Side-chain substitutions in a minibinder against a Rhodobacterales thioesterase domain protein

The starting design was a 72-residue, three-helix minibinder that lay with its first and third helices against a thioesterase domain-containing protein from Rhodobacterales. Nothing here was measured: the structures were predicted, and every outcome was inferred from them.

Target sequence: MPDPIYADGPEDFLTLDEVLNISGLDYIRKMAAGEVPSPTVQKLMAYKITQVEEGRVELRGTPAHPQTNGYGGIHGGWYAMVLDTAMTCAVITGLKKGQTQTTLEFKVNLIRAIKPGTEVIAIGTLDHIGRSTGVARGEIRGAQDGRLYATGTTTCFVMTPGS

Starting binder sequence: KLTLYAFQQFVGELLAALYELRAEGKSNAEVARATEEIAARWVARYAPESDKYVEYNLDTLRQVKEFFGLDR

Here is the predicted structure of the unmutated complex.
């Protein structure tokens, strides 16, 4: 996969009309391919999209010192950010043209501490996509050993502007 | 222009008002009115620029009201 590109400001992202004219799967594939900007937070938090399928998105990241909490462990917010991205992207891959979404709620279960410098894989999996609701789950596992670090769930509100 | 960022701000304002007023025990009518006032401001912003963007905001307001049951 090419490296991501990032926006310098809000004007660099697609307009609502442009987003509504492509499927959510095509949008996430373009983001992963560096054809549209990725959210800059992904650079700051040191993770990126590495695989994209309808209903399934894989991210990889190696959180390090900049992502640590006050005790030197990886901040719980890093797990949450990575899982939110993985799960939300999985929902987006299920959107048809004309649809967009926003997150209503998500939950993260922190299971095991990530040692700084450990490469992990986050996988978001779509459970349900309907007219008004998208639901996904996610998990974070060690890239080398498959050890489970976290799980999560999300509920997204699906909107169809222009309908 | 109606950027994705601007649209997210609009939806965020609708949901924030909805959740706050529900937590305060407001009626569905009161919540609906608040979301309508928010949408009116955004519609006024885009009415000089694009009828399509006005439609997007109003359609989204209707879908929020339907999803959260504000019309009952």

Near the binder's N-terminus, L2 and L4 formed backbone hydrogen bonds with target L16 and L14. Along helix 1, binder F7 nestled among target L16, T100, M159 and P161, with V11 and L15 extending the nonpolar face. Helix 3 ran from target D17 past the target's C-terminal tail to F157. Each variant was built on the current lead, initially this design, and compared with it.

V64E ranked far lower. The binder's helix 3 valine had rested against target F157, and with glutamate there the complex could no longer be placed confidently. Pressing a charge against an aromatic face probably cost too much in lost contact with water.

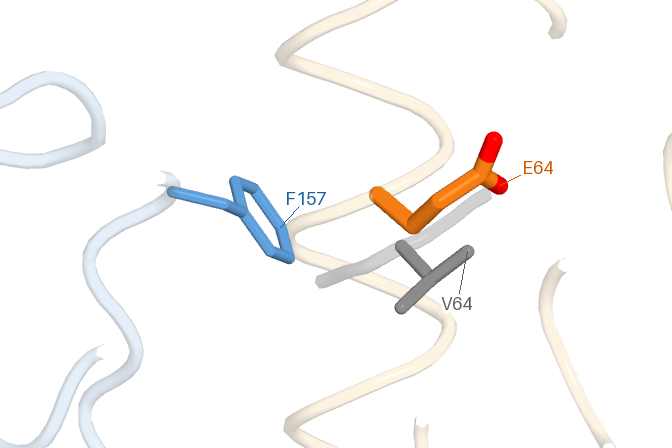
V64E beside target F157, with the old side chain in gray, the new one in orange and target residues in blue. Here and below, any dashes link polar atoms that lie close in one sampled model; a bond that most other predictions lack is treated as absent in the text.

V11I+V64A+F67I also fell far below the lead. Binder V11 had touched target T102 and M159, while V64 and F67 shared target F157, with F67 also reaching L104 and S132. No reliable binding arrangement emerged. Shrinking both partners of F157 may have been responsible, but the substitutions were not separated.

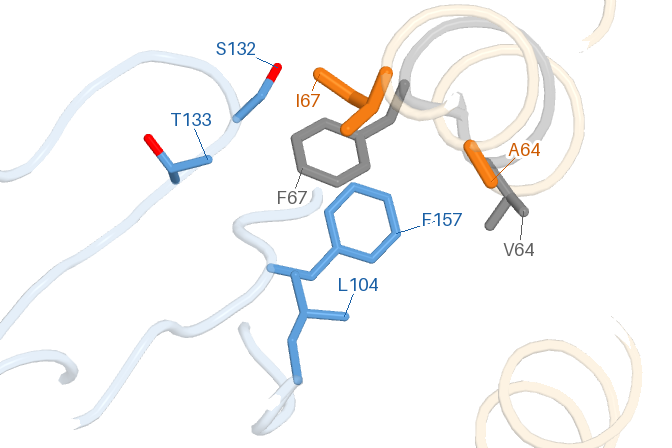
F67I and V64A near target L104, S132, T133 and F157.

L4V left the ranking about where it was. At the start of helix 1, valine kept the backbone hydrogen bond to target L14 and met target V19, while binder T60 lost touch with target M159. A bond made through the backbone plausibly leaves freedom in the side chain. The lead kept leucine.

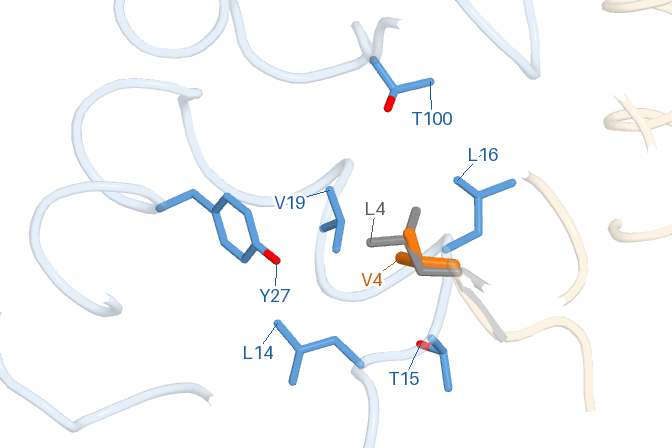
L4V near target L14, L16, V19 and T100.

L2M+L4E+R62L ranked level with the lead and was set aside. Binder M2 and E4 preserved the backbone pairing. Methionine gave up leucine's packing against target L16, while glutamate reached target V19 and hydrogen-bonded to T100. On helix 3, L62 lost arginine's bond to the backbone of target S163. These changes either mattered little or offset one another.

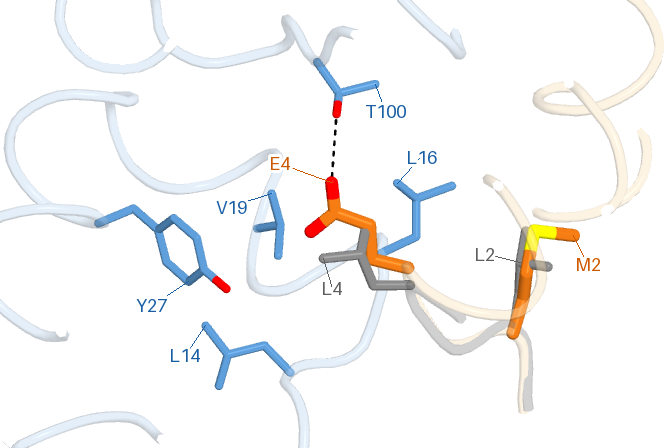
L4E and L2M near target L14, L16, V19 and T100.

D59N ranked higher and became the current lead. The helix 3 aspartate had hydrogen-bonded to the backbone of target G162 and S163. Asparagine bonded to the backbone of P161 instead and lay against P161 and S163. Its neutral amide can donate a hydrogen bond to a carbonyl, which aspartate normally cannot, and this may suit the target's tail. The gain came even though the model lost the backbone bonds of binder L2 and L4 and the contact of V11 with target T102.

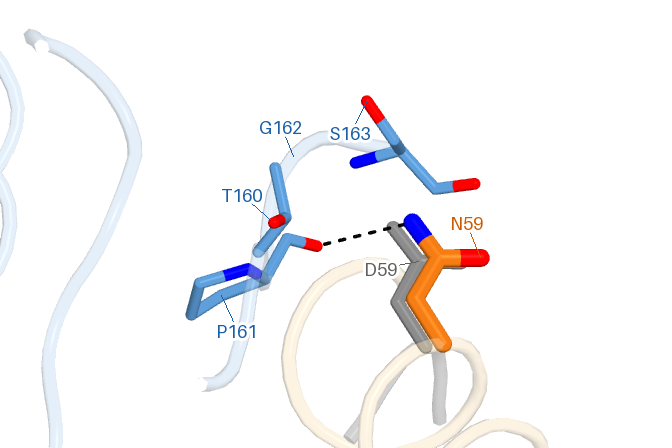
D59N beside target T160, P161, G162 and S163.

With Y5D+Q8V+V64T, the design ranked lower. On helix 1, D5 only grazed target P10, which tyrosine had covered, and V8 lost glutamine's faint contact with target Q101 and T102. Binder T64, similar to valine in shape but more polar, hardly reached target F157. Weaker nonpolar packing at either end of the site was a plausible cause.

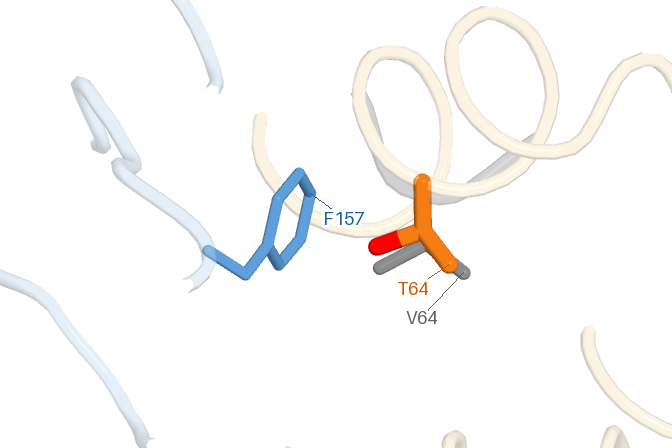
V64T beside target F157.

E37R made no clear difference to the ranking. Neither side chain at this helix 2 position engaged the target steadily, which probably explains why reversing the charge was tolerated. Binder Q8 gained a bond to the backbone of target Q101 and V11 regained target T102, but the substitution was not kept.

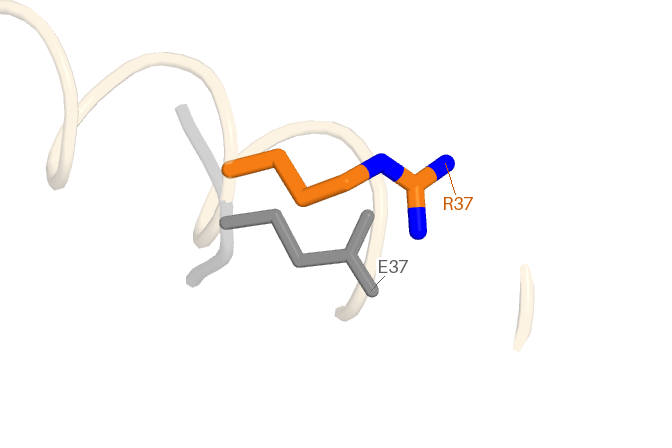
E37R, with no target residue close enough to be drawn.

Q8M likewise ranked about the same. Binder Q8 had only brushed target Q101 and T102, whereas methionine settled against T100. The added packing brought no evident benefit, and glutamine stayed.

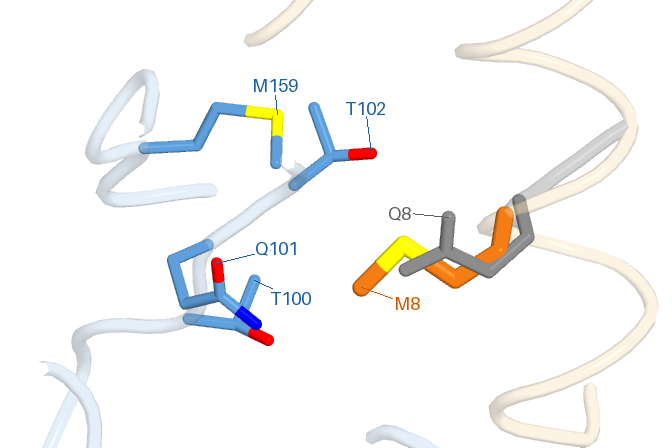
Q8M near target T100, Q101, T102 and M159.

N59D+F67H+F68W ranked below the lead. Binder D59 returned to its earlier bonds with target G162 and S163. Near the end of helix 3, H67 hydrogen-bonded to target S132 and kept F157 but lost L104, while W68 covered L104 and F157 more fully than F68 had. Undoing D59N could account for the drop, so the effects of the two ring substitutions remained uncertain.

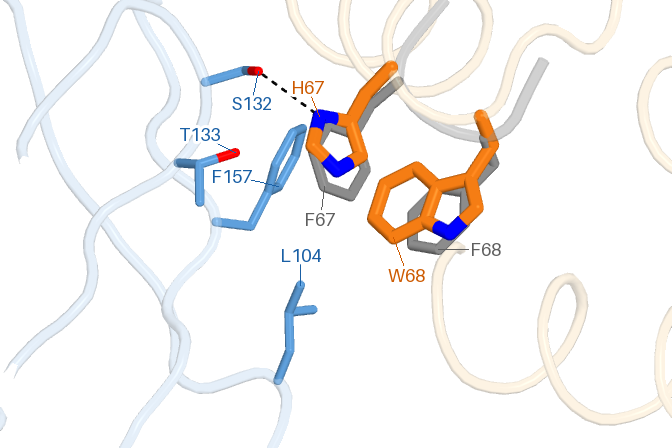
F67H and F68W near target L104, S132, T133 and F157.

Y19R+E49Q+N57L ranked higher and took over as the current lead. On helix 1, tyrosine had scarcely touched target L104, whereas the long, flexible arginine hydrogen-bonded to its backbone. Binder Q8 now bonded to target Q101 and T102, and V11 met T102 again. Binder positions 49 and 57, on helices 2 and 3, made no lasting target contact before or after. R19 offered the most visible explanation, but the other two substitutions might have helped through the binder's fold, and none was tested alone.

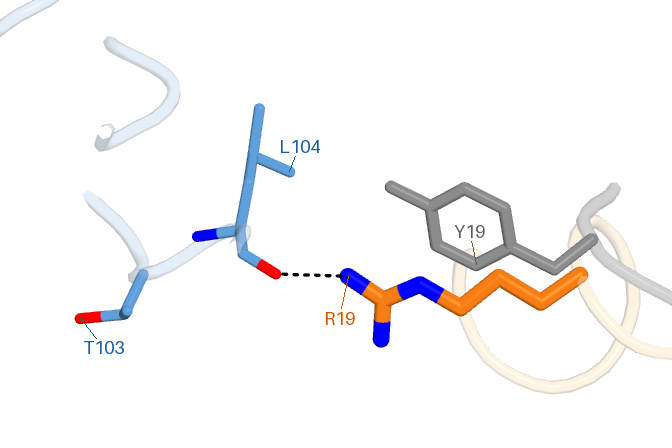
Y19R beside target T103 and L104.

V11I+Y56D+N59S moved the design lower in the ranking. Binder I11 kept valine's contacts. On helix 3, Y56 had spanned target L16, D17, L20, P161 and G162 and hydrogen-bonded to D17. Aspartate covered less and, despite bonding to the G162 backbone, put a negative charge beside D17. Binder S59 bonded to target G162 rather than P161. Charge repulsion and the lost ring were likely contributors, though the loss of asparagine may also have counted.

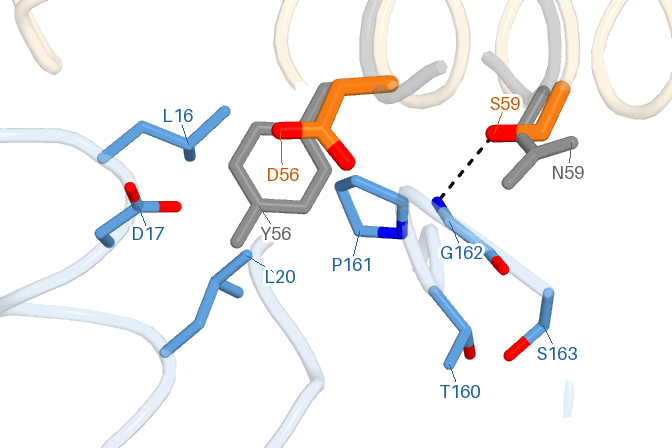
Y56D and N59S near target L16, D17, L20, P161 and G162.

L4I+T60V+F67S ranked on a par with the lead, which was retained. Binder I4 behaved like leucine, and V60 rested on target P161 where threonine had met M159. Binder S67 kept only target F157, losing L104 and S132, but neighboring F68 now lay against L104 and F157. That second ring may have compensated for the missing one.

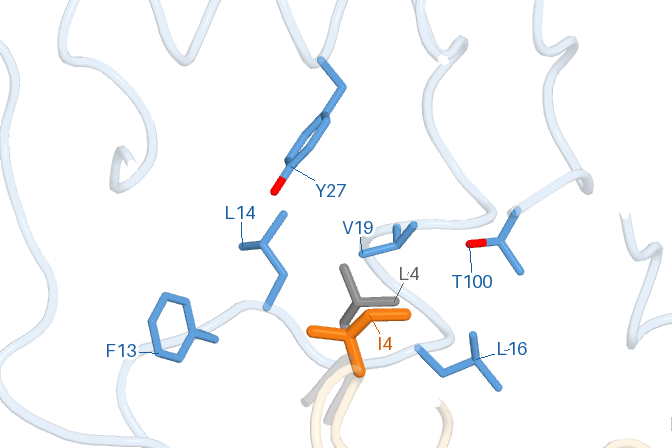
L4I near target L14, L16, V19 and T100.

For L4R+F7W+L15D, the ranking was far lower. Binder R4 added hydrogen bonds to target T100 and Q101, and W7 kept phenylalanine's partners, but D15 lost the contact with target L104. The bonds from binder Q8 and the packing of T60 also disappeared. A charge on the nonpolar face of helix 1 was a likely liability, although crowding by tryptophan could not be excluded.

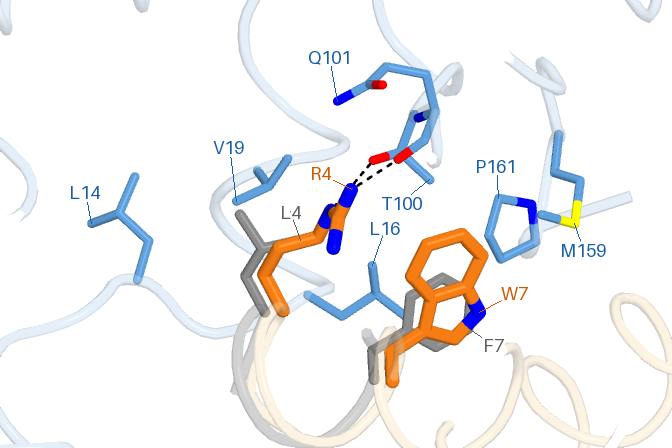
L4R and F7W near target L14, L16, T100, Q101, M159 and P161.

F7M on its own ranked far lower. The binder's phenylalanine had bridged target L16, T100, M159 and P161, and methionine held only L16. Binder Y5 also lost target P10, and Q8 lost its bond to T102, while Q63 gained bonds to target R131 and S132. A broad, rigid ring appeared to anchor the interface in a way that a flexible nonpolar chain could not.

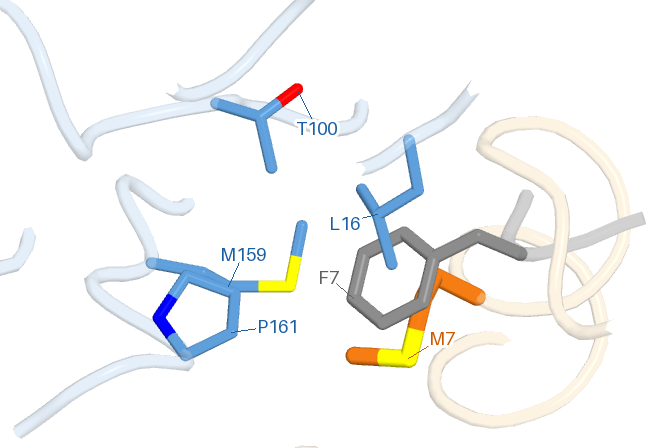
F7M among target L16, T100, M159 and P161.

V11G+E55R+F68L landed far lower too. Without a side chain, binder G11 hardly touched target T102 and M159. On helix 3, position 55 stayed at the fringe of the target's tail, and L68 lost phenylalanine's slight contact with target L104. New packing elsewhere, including binder L15 against target F157, did not compensate. Glycine probably left a gap and loosened helix 1, but its effect was not isolated.

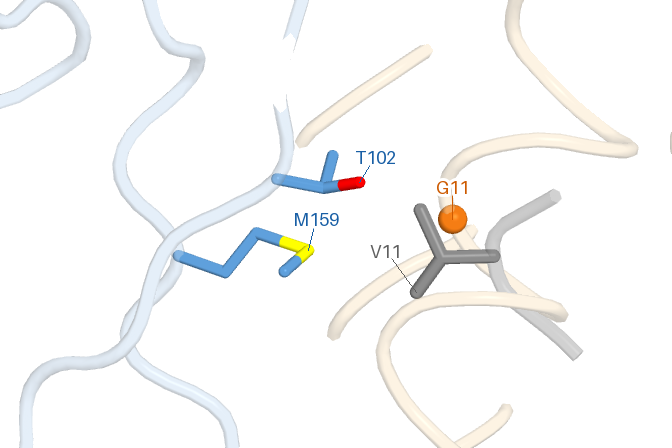
V11G beside target T102 and M159.

F7Y+L15H+E55H ranked lower. Binder Y7 and H15 kept their predecessors' partners, and H55 gained contact with target G162. However, binder R19 lost its bond to target L104, and T60 lost target M159. The contacts did not single out a cause, though polar groups at positions 7 and 15 may have suited their nonpolar surroundings poorly.

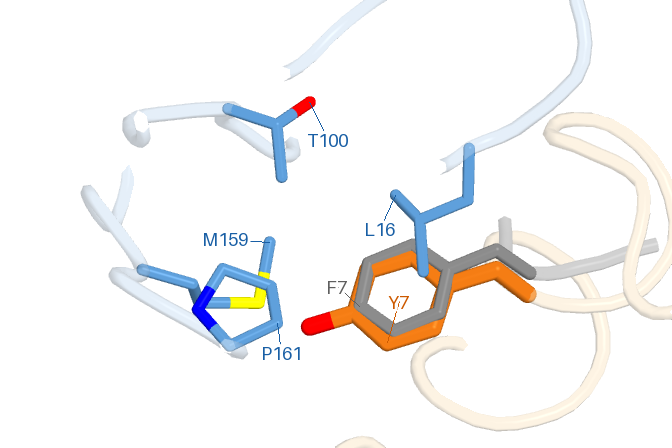
F7Y among target L16, T100, M159 and P161.

The best design overall carried Y19R+E49Q+N57L+D59N. It ranked far higher than the starting design, and its interface was predicted with confidence.

Final binder sequence: KLTLYAFQQFVGELLAALRELRAEGKSNAEVARATEEIAARWVARYAPQSDKYVEYLLNTLRQVKEFFGLDR

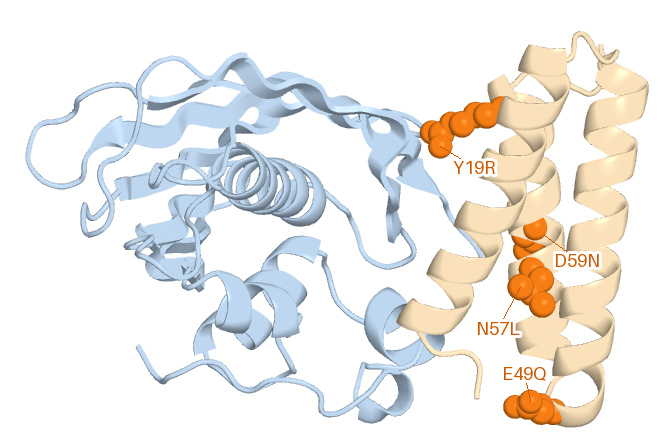
The whole final complex, with the target in pale blue, the binder in pale orange and side chains that differ from the start as orange spheres.

Against this target, the predictions favored a nonpolar core edged by hydrogen bonds to the target's backbone. Single substitutions gave the clearest support for phenylalanine at binder position 7 among target L16, T100, M159 and P161, valine over glutamate at 64 against target F157, and asparagine over aspartate at 59 beside the target's tail. Combined substitutions suggested keeping a branched nonpolar residue at binder 11, leucine at 15, tyrosine at 56 and an aromatic ring at 67 or 68 to cover target L104 and F157. Arginine at 19 was favored as part of a set with Q49 and L57. Binder position 4, which paired through its backbone, tolerated substitution, as did 8 and 37. The changes to avoid, judging by these predictions, were removing the ring at 7, introducing charged or polar groups at 15 and 64, placing glycine at 11, and putting an acidic side chain next to target D17.